# Side-chain swaps in a minibinder against a bacterial nucleotidyltransferase domain

A binder at this site had to cover exposed aromatic and aliphatic side chains while accommodating the charged and polar groups scattered among them. The surface, mostly helical with some loop, belonged to a bacterial polymerase beta nucleotidyltransferase domain-containing protein. All structures were modeled, and every binding verdict was a prediction from the modeled interface, not a measurement.

Target sequence: MCGKSSTLQRRKILGLTKTMLKYNKQKLNQIFKKHDVVFAYLFGSQVSGKTNSESDVDIAVYLDENCADFFKTRLTLIEKLQALFRKDVEVIILNEQKSIFFKFVIIKEGQVLFEQNHSKRVGFELETMRDYYDYQPFLRAYNYAYLERGLSKI

Starting binder: MREKLERFLREHGISLEDMKEYLANQYDAPEMFEEFLEALRKGDKEYLDEFAKIVKLAKRIRESQ

Folding the sequences together gives this model.
């Protein structure tokens, strides 16, 4: 069996299809720059190739740390991007994302949609890969036991 | 509380297992689980709606593996 590195590379190669999402790239960049986005990914169905005209657009963004209100910015981005894509849009704020699994899948299978700071994006990806390979199995086992105990009490 | 949980799952079309798989993969799962339980108790619709969306997204991602 190939190791983890080989499996991840094979998945990335096989999983990458040309997105059929149509949009004005210049306007997308203006929206992201105006709203404190440092980098962003397109992920989910628009990248996996399992799309139809009603599929949601899943976007993950990393906001500048000086952004005053992540929640309001997320809502504004949803509104602006829904207008741009003419589709339902979900926005995930990577800065506050606690799911190691989500972040790993996003960097592994996602498509970079926007990047204003390359070092920040690479740093985020390296930290995410480290966390996933070093901690995820132990965290999952511990957390699952915690959840089972908590659910038995309600 | 059990009834509130079951109503939440039914209303959003998610399974308990899907919710557990999402939470188990969180770095701060214990804290997030307690936050979820508090949102159920208070009927915090905004939090619960967003939580359900994320659980569904996690399911789609997991199934694409």

The binder was a 65-residue, four-helix design. Its second and third helices lay against the target helix carrying Arg140 to Leu151, and the loop between them met the target's Lys98 to Ile100. Its fourth helix covered the target's Phe101 and Phe102. Each round altered the running best, initially this starting design.

## Round 1: F33I

For F33I, the predicted binding verdict was unfavorable. The binder's Phe33, in helix 3, had rested against the target's Tyr146, Leu147, Gly150 and Leu151. With isoleucine, no reliable complex emerged. A β-branched side chain may have suited this helical position poorly, but there were no new contacts to check. The swap was dropped.

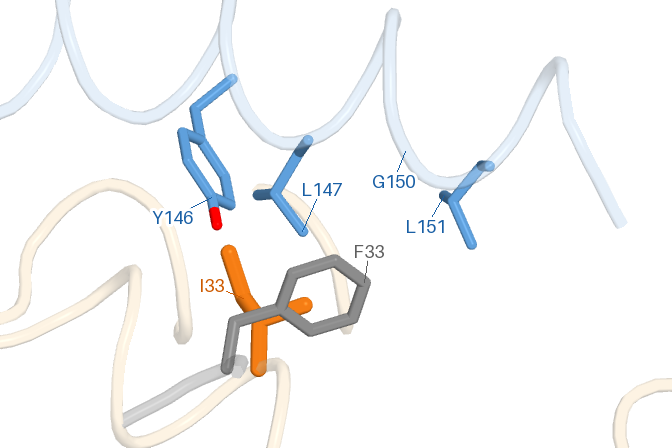
F33I beside the target's Tyr146, Leu147, Gly150 and Leu151, with the old side chain gray, the new one orange and target residues blue. These views use one predicted model apiece and draw its polar contacts as dashes; only those that persist from model to model count as bonds in the text.

## Round 2: E34W

Against the running best, the E34W variant tied on predicted affinity. In binder helix 3, tryptophan hydrogen-bonded to the target's Tyr146, as glutamate had. The large ring added no packing, while the binder's Phe33 lost touch with Tyr146 and its Tyr27 with the target's Leu139. Glu34 stayed.

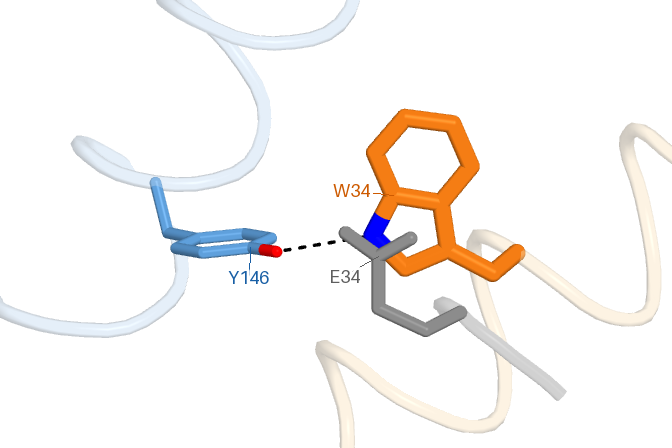
E34W beside the target's Tyr146.

## Round 3: D28E

Predicted binding held steady with D28E. The binder's loop residue Asp28 had formed a salt bridge with the target's Lys98; the longer glutamate kept the contact but not the bridge. The binder's Tyr27 also lost its backbone hydrogen bond to Lys98, while its Asn25 gained packing with the target's Gln136 and Arg140. Gains and losses may have cancelled, and Asp28 stayed.

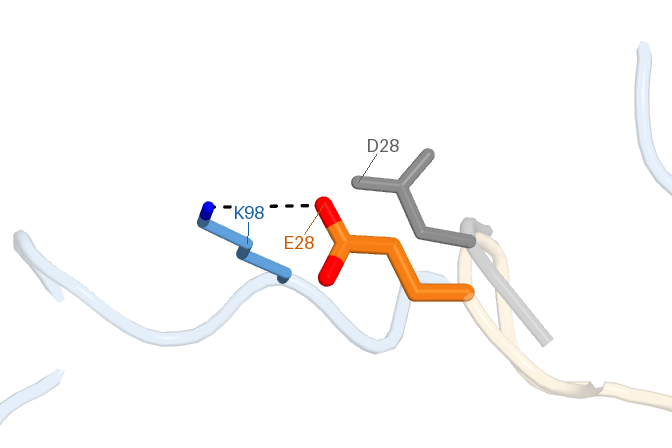
D28E beside the target's Lys98.

## Round 4: M1W and P30W

Together, M1W and P30W lowered predicted affinity. The binder's N-terminal Met1 had touched the target's Ile154, and its Pro30, early in helix 3, had leaned on the target's Tyr146. The variant could not be placed with confidence. Tryptophan may have been too bulky in place of proline, but neither swap was isolated, and both were dropped.

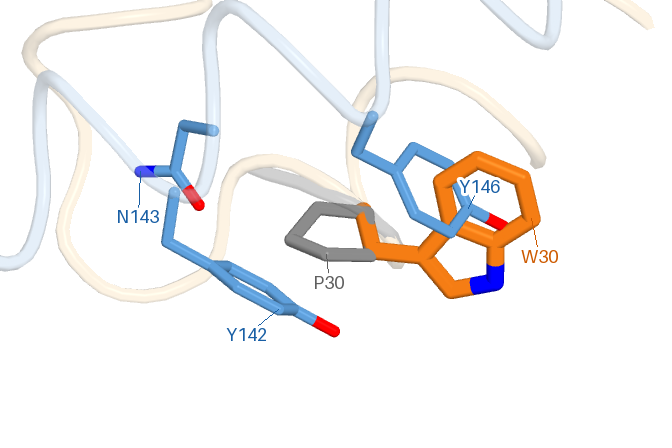
P30W near the target's Tyr142, Asn143 and Tyr146, with the variant laid onto the earlier design's pose.

## Round 5: Q26W and A29N

With Q26W and A29N, the binder likely ranked below the running best. Its loop residue Gln26 had hydrogen-bonded to the side chain and backbone of the target's Ser99, while its Ala29, in helix 3, sat against the target's Asn143. No dependable binding mode remained. Either enlargement could have crowded the interface, and neither was kept.

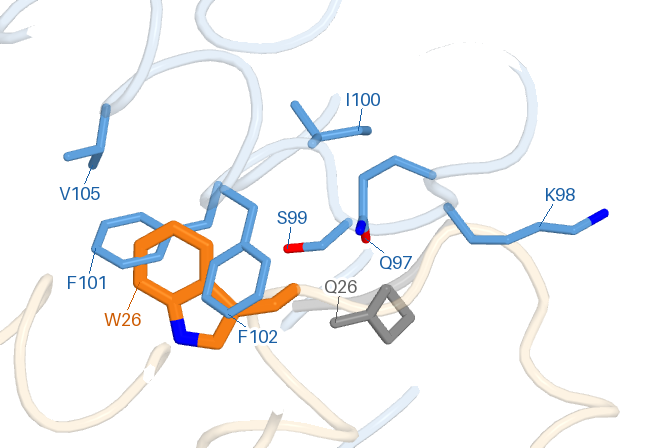
Q26W near the target's Gln97 to Phe102 and Val105, with the variant laid onto the earlier design's pose.

## Round 6: F33E

For F33E, the predicted verdict was neutral. Of the ring's former target partners, glutamate retained only Leu147. The binder's Met19 and Ala24 gained contact with the target's Leu151 and Asn143, respectively, perhaps compensating. An aromatic ring was therefore not essential in this model, although the contacts did not explain why glutamate fared better than isoleucine. Phe33 stayed.

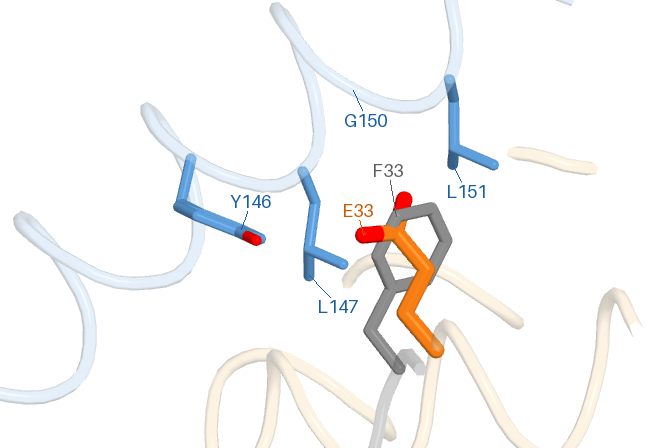
F33E beside the target's Tyr146, Leu147, Gly150 and Leu151.

## Round 7: L16W and A24H

Against the running best, the variant with L16W and A24H lost on predicted affinity. Both positions lay in binder helix 2: Leu16 had met the target's Leu151, and Ala24 had nestled against the target's Tyr144 while its backbone hydrogen-bonded to Asn143. The model found no convincing arrangement. Added bulk at either position may have held the helices apart, and both swaps were discarded.

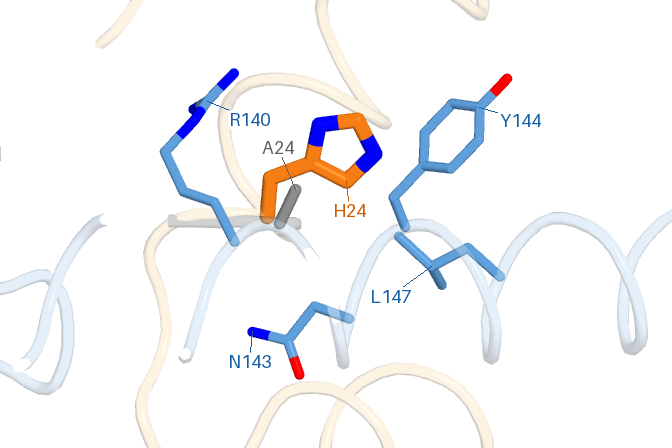
A24H near the target's Arg140, Asn143, Tyr144 and Leu147.

## Round 8: Q26E and Q65Y

Predicted binding was steady with Q26E and Q65Y. In the binder loop, glutamate kept a hydrogen bond to the target's Ser99 but lost the one to its backbone, consistent with removal of the amide donor. At the binder's C-terminus, tyrosine traded hydrogen bonds with the target's Lys108 and Glu109 for packing against Phe104 and Glu109. Some contacts with the target's Phe101 and Phe102 also disappeared. Neither swap was adopted.

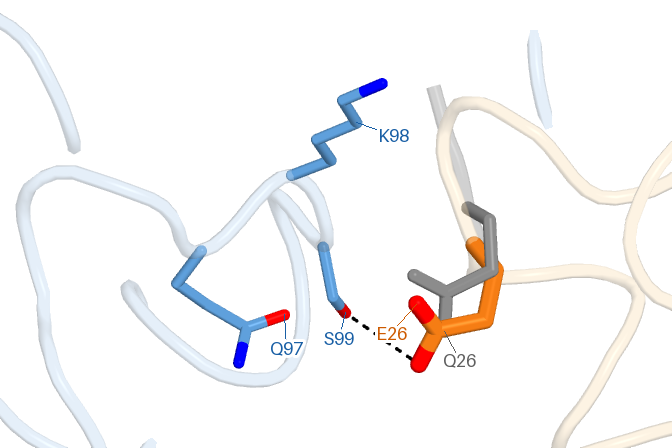
Q26E beside the target's Gln97, Lys98 and Ser99.

## Round 9: E34R

E34R left predicted affinity essentially unchanged. Arginine, like glutamate and tryptophan, hydrogen-bonded to the target's Tyr146, whose hydroxyl could serve as donor or acceptor. A few contacts lapsed elsewhere, including the bridge from the binder's Asp28 to the target's Lys98. Position 34 appeared indifferent to charge, and Glu34 stayed.

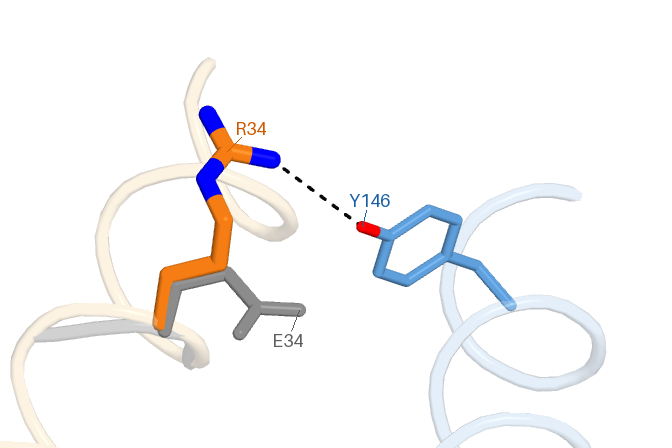
E34R beside the target's Tyr146, with the old binder laid onto the new pose.

## Round 10: N25D

With N25D, the binder likely ranked above the running best. Asn25, at the end of binder helix 2, had touched the target's Phe101 and hydrogen-bonded to Gln136. Aspartate preserved both, and added a salt bridge with the target's Arg140 and a backbone-to-backbone hydrogen bond with Ile100. Supplying a complementary charge with almost no change in shape plausibly accounted for the gain. This variant became the running best.

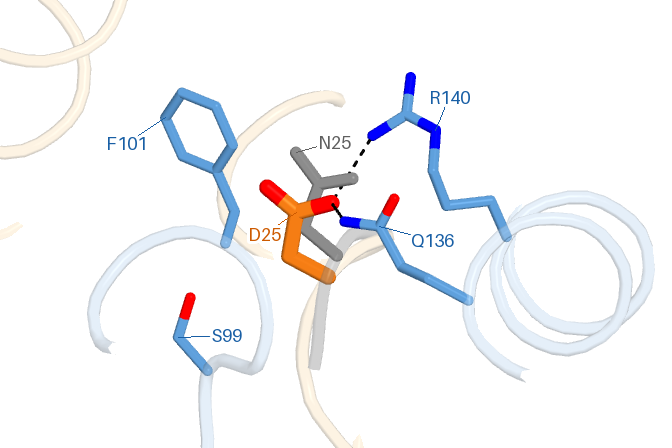
N25D among the target's Ser99, Phe101, Gln136 and Arg140.

## Round 11: L5I

For L5I, the predicted verdict was neutral. In binder helix 1, leucine had rested on the target's C-terminal Ile154, whereas isoleucine only grazed that residue and Leu151. This peripheral contact seemed to matter little, though new packing between the binder's Tyr27 and the target's Asp131 may have offset its loss. Leu5 stayed.

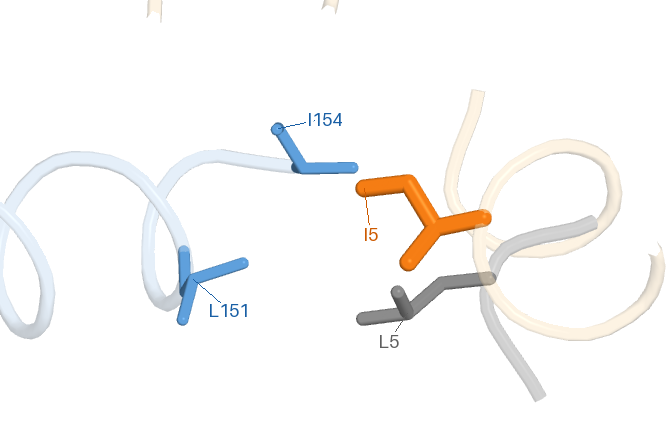
L5I near the target's Leu151 and Ile154.

## Round 12: D25H and A29Y

Against the running best, the variant with D25H and A29Y lost heavily on predicted affinity. No trustworthy complex was obtained. Histidine removed the binder carboxylate that had paired with the target's Arg140, and tyrosine put a large ring where a methyl group had met the target's Asn143. Lost charge pairing, crowding or both could have been responsible. The pair was dropped.

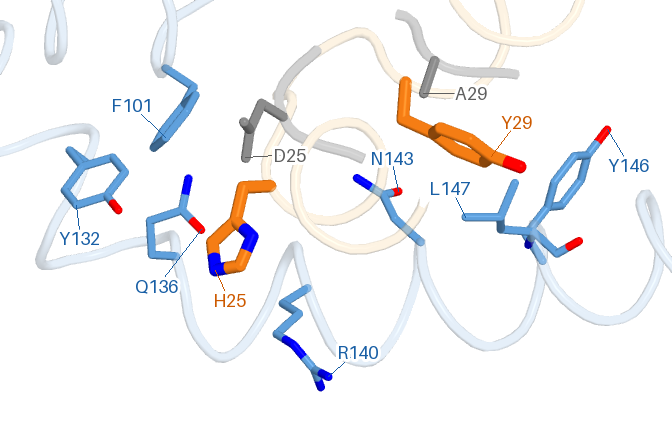
D25H and A29Y near the target's Phe101, Gln136, Arg140, Asn143 and Tyr146.

## Round 13: Q26H

Predicted binding improved greatly with Q26H. Histidine gave up glutamine's hydrogen bond to the backbone of the target's Ser99, but lay against both Lys98 and Ser99 and kept the binder's backbone bond to the target's Asn143. The binder's Ile61 regained the target's Phe101, while other helix 4 contacts faded. A compact ring may have fitted this loop better than a flexible chain or the larger tryptophan, although the contacts hardly explained so large a gain. His26 joined Asp25 in the running best.

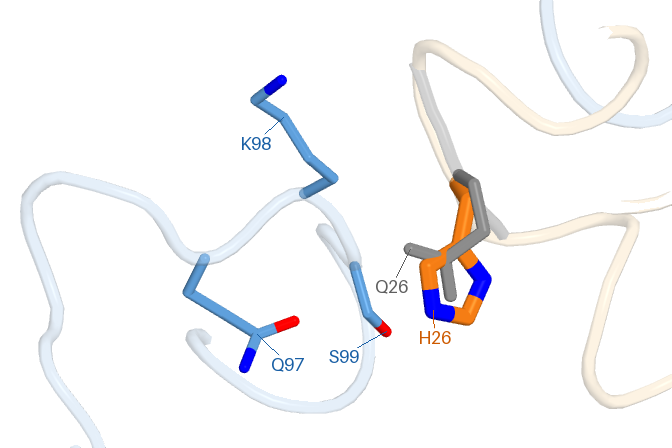
Q26H beside the target's Gln97, Lys98 and Ser99.

## Round 14: D28N and I54A

Together, D28N and I54A raised predicted affinity. The binder's Asp28 by then touched the target's Lys98 without a salt bridge, and asparagine did the same. At position 54, in binder helix 4, neither isoleucine nor alanine had a consistent target partner. The contacts thus offered no explanation, and neither swap could be credited alone. Both were carried forward.

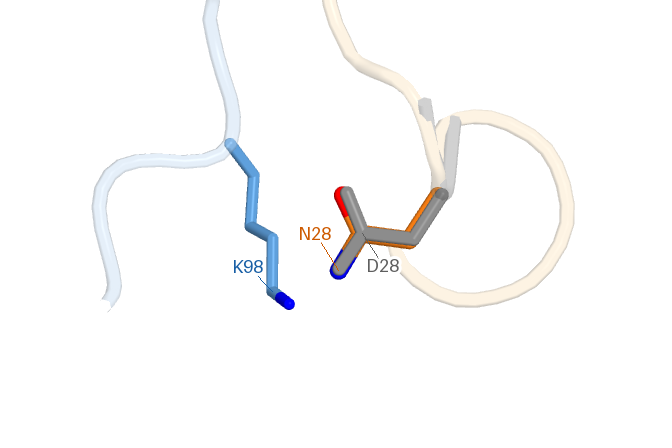
D28N beside the target's Lys98.

## Round 15: Y27L and A29G

With Y27L and A29G, the binder likely ranked below the running best. Its loop residue Tyr27 had made a backbone hydrogen bond with the target's Lys98, lain against Ile100 and hydrogen-bonded to Asp131. Leucine kept the Lys98 and Ile100 contacts and reached the target's Tyr135, but had no hydroxyl for Asp131. Glycine scarcely met the target's Asn143, which alanine had covered. Either loss might have mattered, and both swaps were dropped.

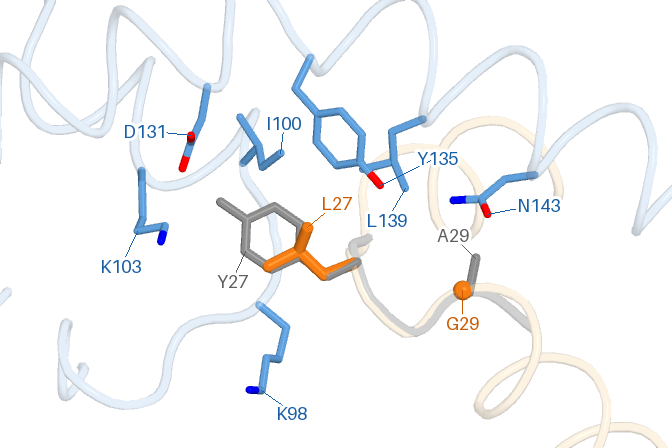
Y27L and A29G near the target's Lys98, Ile100, Asp131, Tyr135 and Asn143.

## Round 16: F33K

For F33K, the predicted verdict was unfavorable. Lysine still reached the target's Tyr146, Leu147 and Leu151, and even hydrogen-bonded to Tyr146, but no longer met Gly150. The binder lost hydrogen bonds from Glu34 to Tyr146 and from Arg2 to the Leu151 backbone. Because glutamate had been tolerated in an earlier background, loss of the ring alone was an incomplete explanation. Phe33 stayed.

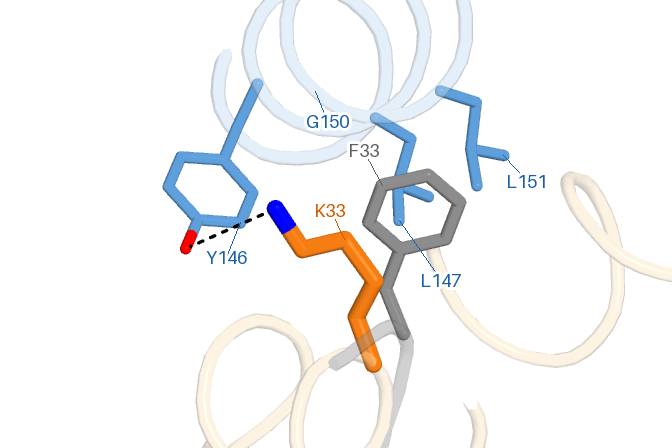
F33K beside the target's Tyr146, Leu147, Gly150 and Leu151.

## Round 17: Y27K

Against the running best, the Y27K variant lost on predicted affinity. Lysine maintained the contacts with the target's Lys98 and Ile100, touched Tyr135 and formed a salt bridge with Asp131. It also brought a positive charge close to the target's Lys103. Repulsion and loss of the rigid ring may have outweighed the new ion pair, and Tyr27 stayed.

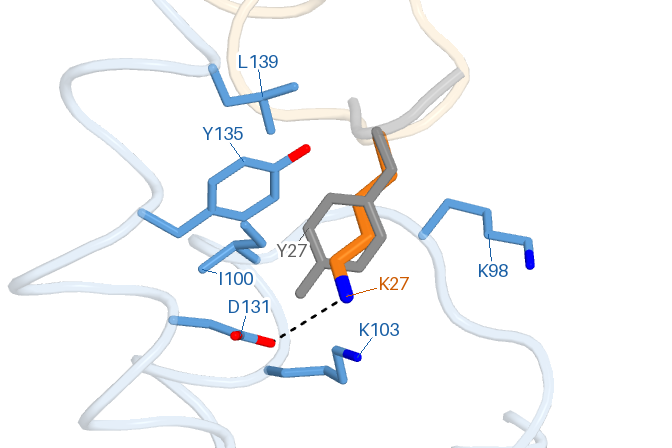
Y27K among the target's Lys98, Ile100, Lys103, Asp131, Tyr135 and Leu139.

## Round 18: L5S

Predicted binding held steady with L5S. The small, polar serine only brushed the target's Ile154, and the binder's Arg2 lost its hydrogen bond to the backbone of the target's Leu151. As with isoleucine, loosening this edge of the interface seemed to cost little. Leu5 stayed.

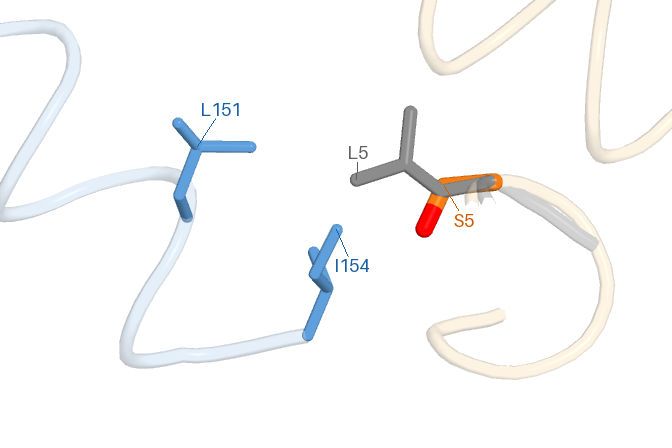
L5S near the target's Leu151 and Ile154.

## Round 19: Y27P

Y27P lowered predicted affinity sharply. Proline touched the target's Lys98 and Leu139 but lost the Ile100 packing and the hydrogen bonds to Asp131 and the Lys98 backbone. Lacking an amide hydrogen and restricting backbone rotation, it probably disrupted the pairing of the two loops. Leucine and lysine had preserved that pairing and suffered less. The swap was dropped.

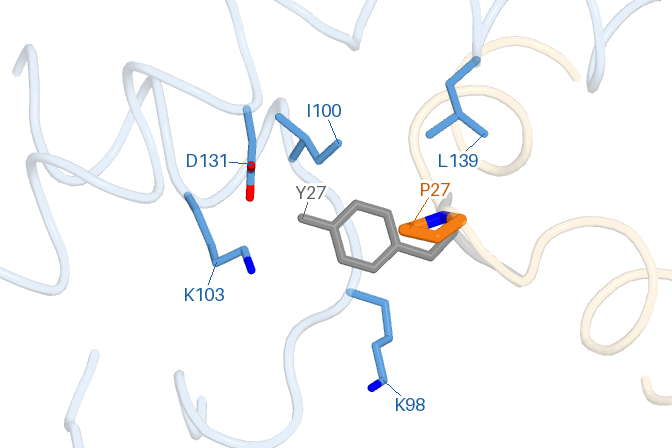
Y27P among the target's Lys98, Ile100, Lys103, Asp131 and Leu139.

## The resulting design

The best design overall came from round 14 and carried N25D, Q26H, D28N and I54A. It was predicted to bind far better than the starting design, with a confidently modeled interface.

Final binder: MREKLERFLREHGISLEDMKEYLADHYNAPEMFEEFLEALRKGDKEYLDEFAKAVKLAKRIRESQ

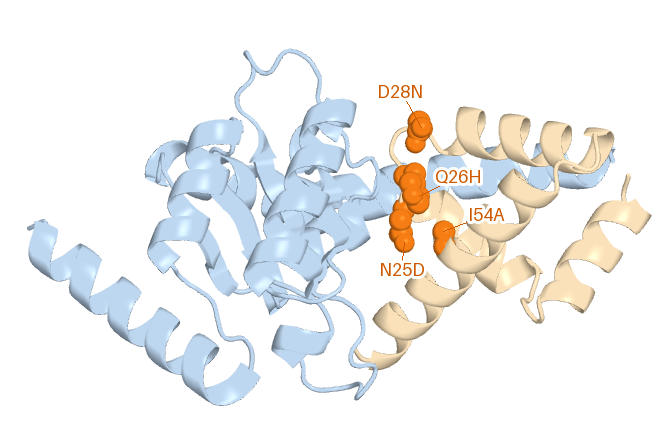
The whole final complex, with the target pale blue, the binder pale orange and side chains differing from the start as orange spheres.

## What the predictions favored at this site

The predictions favored a precise fit at binder positions 25 to 27: a short acid at 25 for the target's Arg140 and Gln136, histidine at 26 against its Lys98 and Ser99, and tyrosine at 27 to cover its Ile100 and reach Asp131. Backbone hydrogen bonds from this segment to the target's Lys98, Ile100 and Asn143 supported the fit. Lysine at 27 was disfavored, and proline strongly so.

Alanine remained the safest choice at binder positions 24 and 29, as did proline at 30, although these were changed only in paired swaps. At 33, phenylalanine covered the target patch from Tyr146 to Leu151; glutamate matched it in predicted affinity, while isoleucine and lysine fell short. The binder's Lys20 and Glu21, paired with the target's Glu148 and Arg140, and its Ile61, against the target's Phe101, Phe102 and Val105, were part of the final interface but were never tested. Positions 5 and 34 tolerated varied chemistry, and the benefit of Asn28 and Ala54 was seen only jointly.

Overall, the predictions favored charge complementarity and modest changes in shape, and argued against large rings where small side chains already sat close to the target.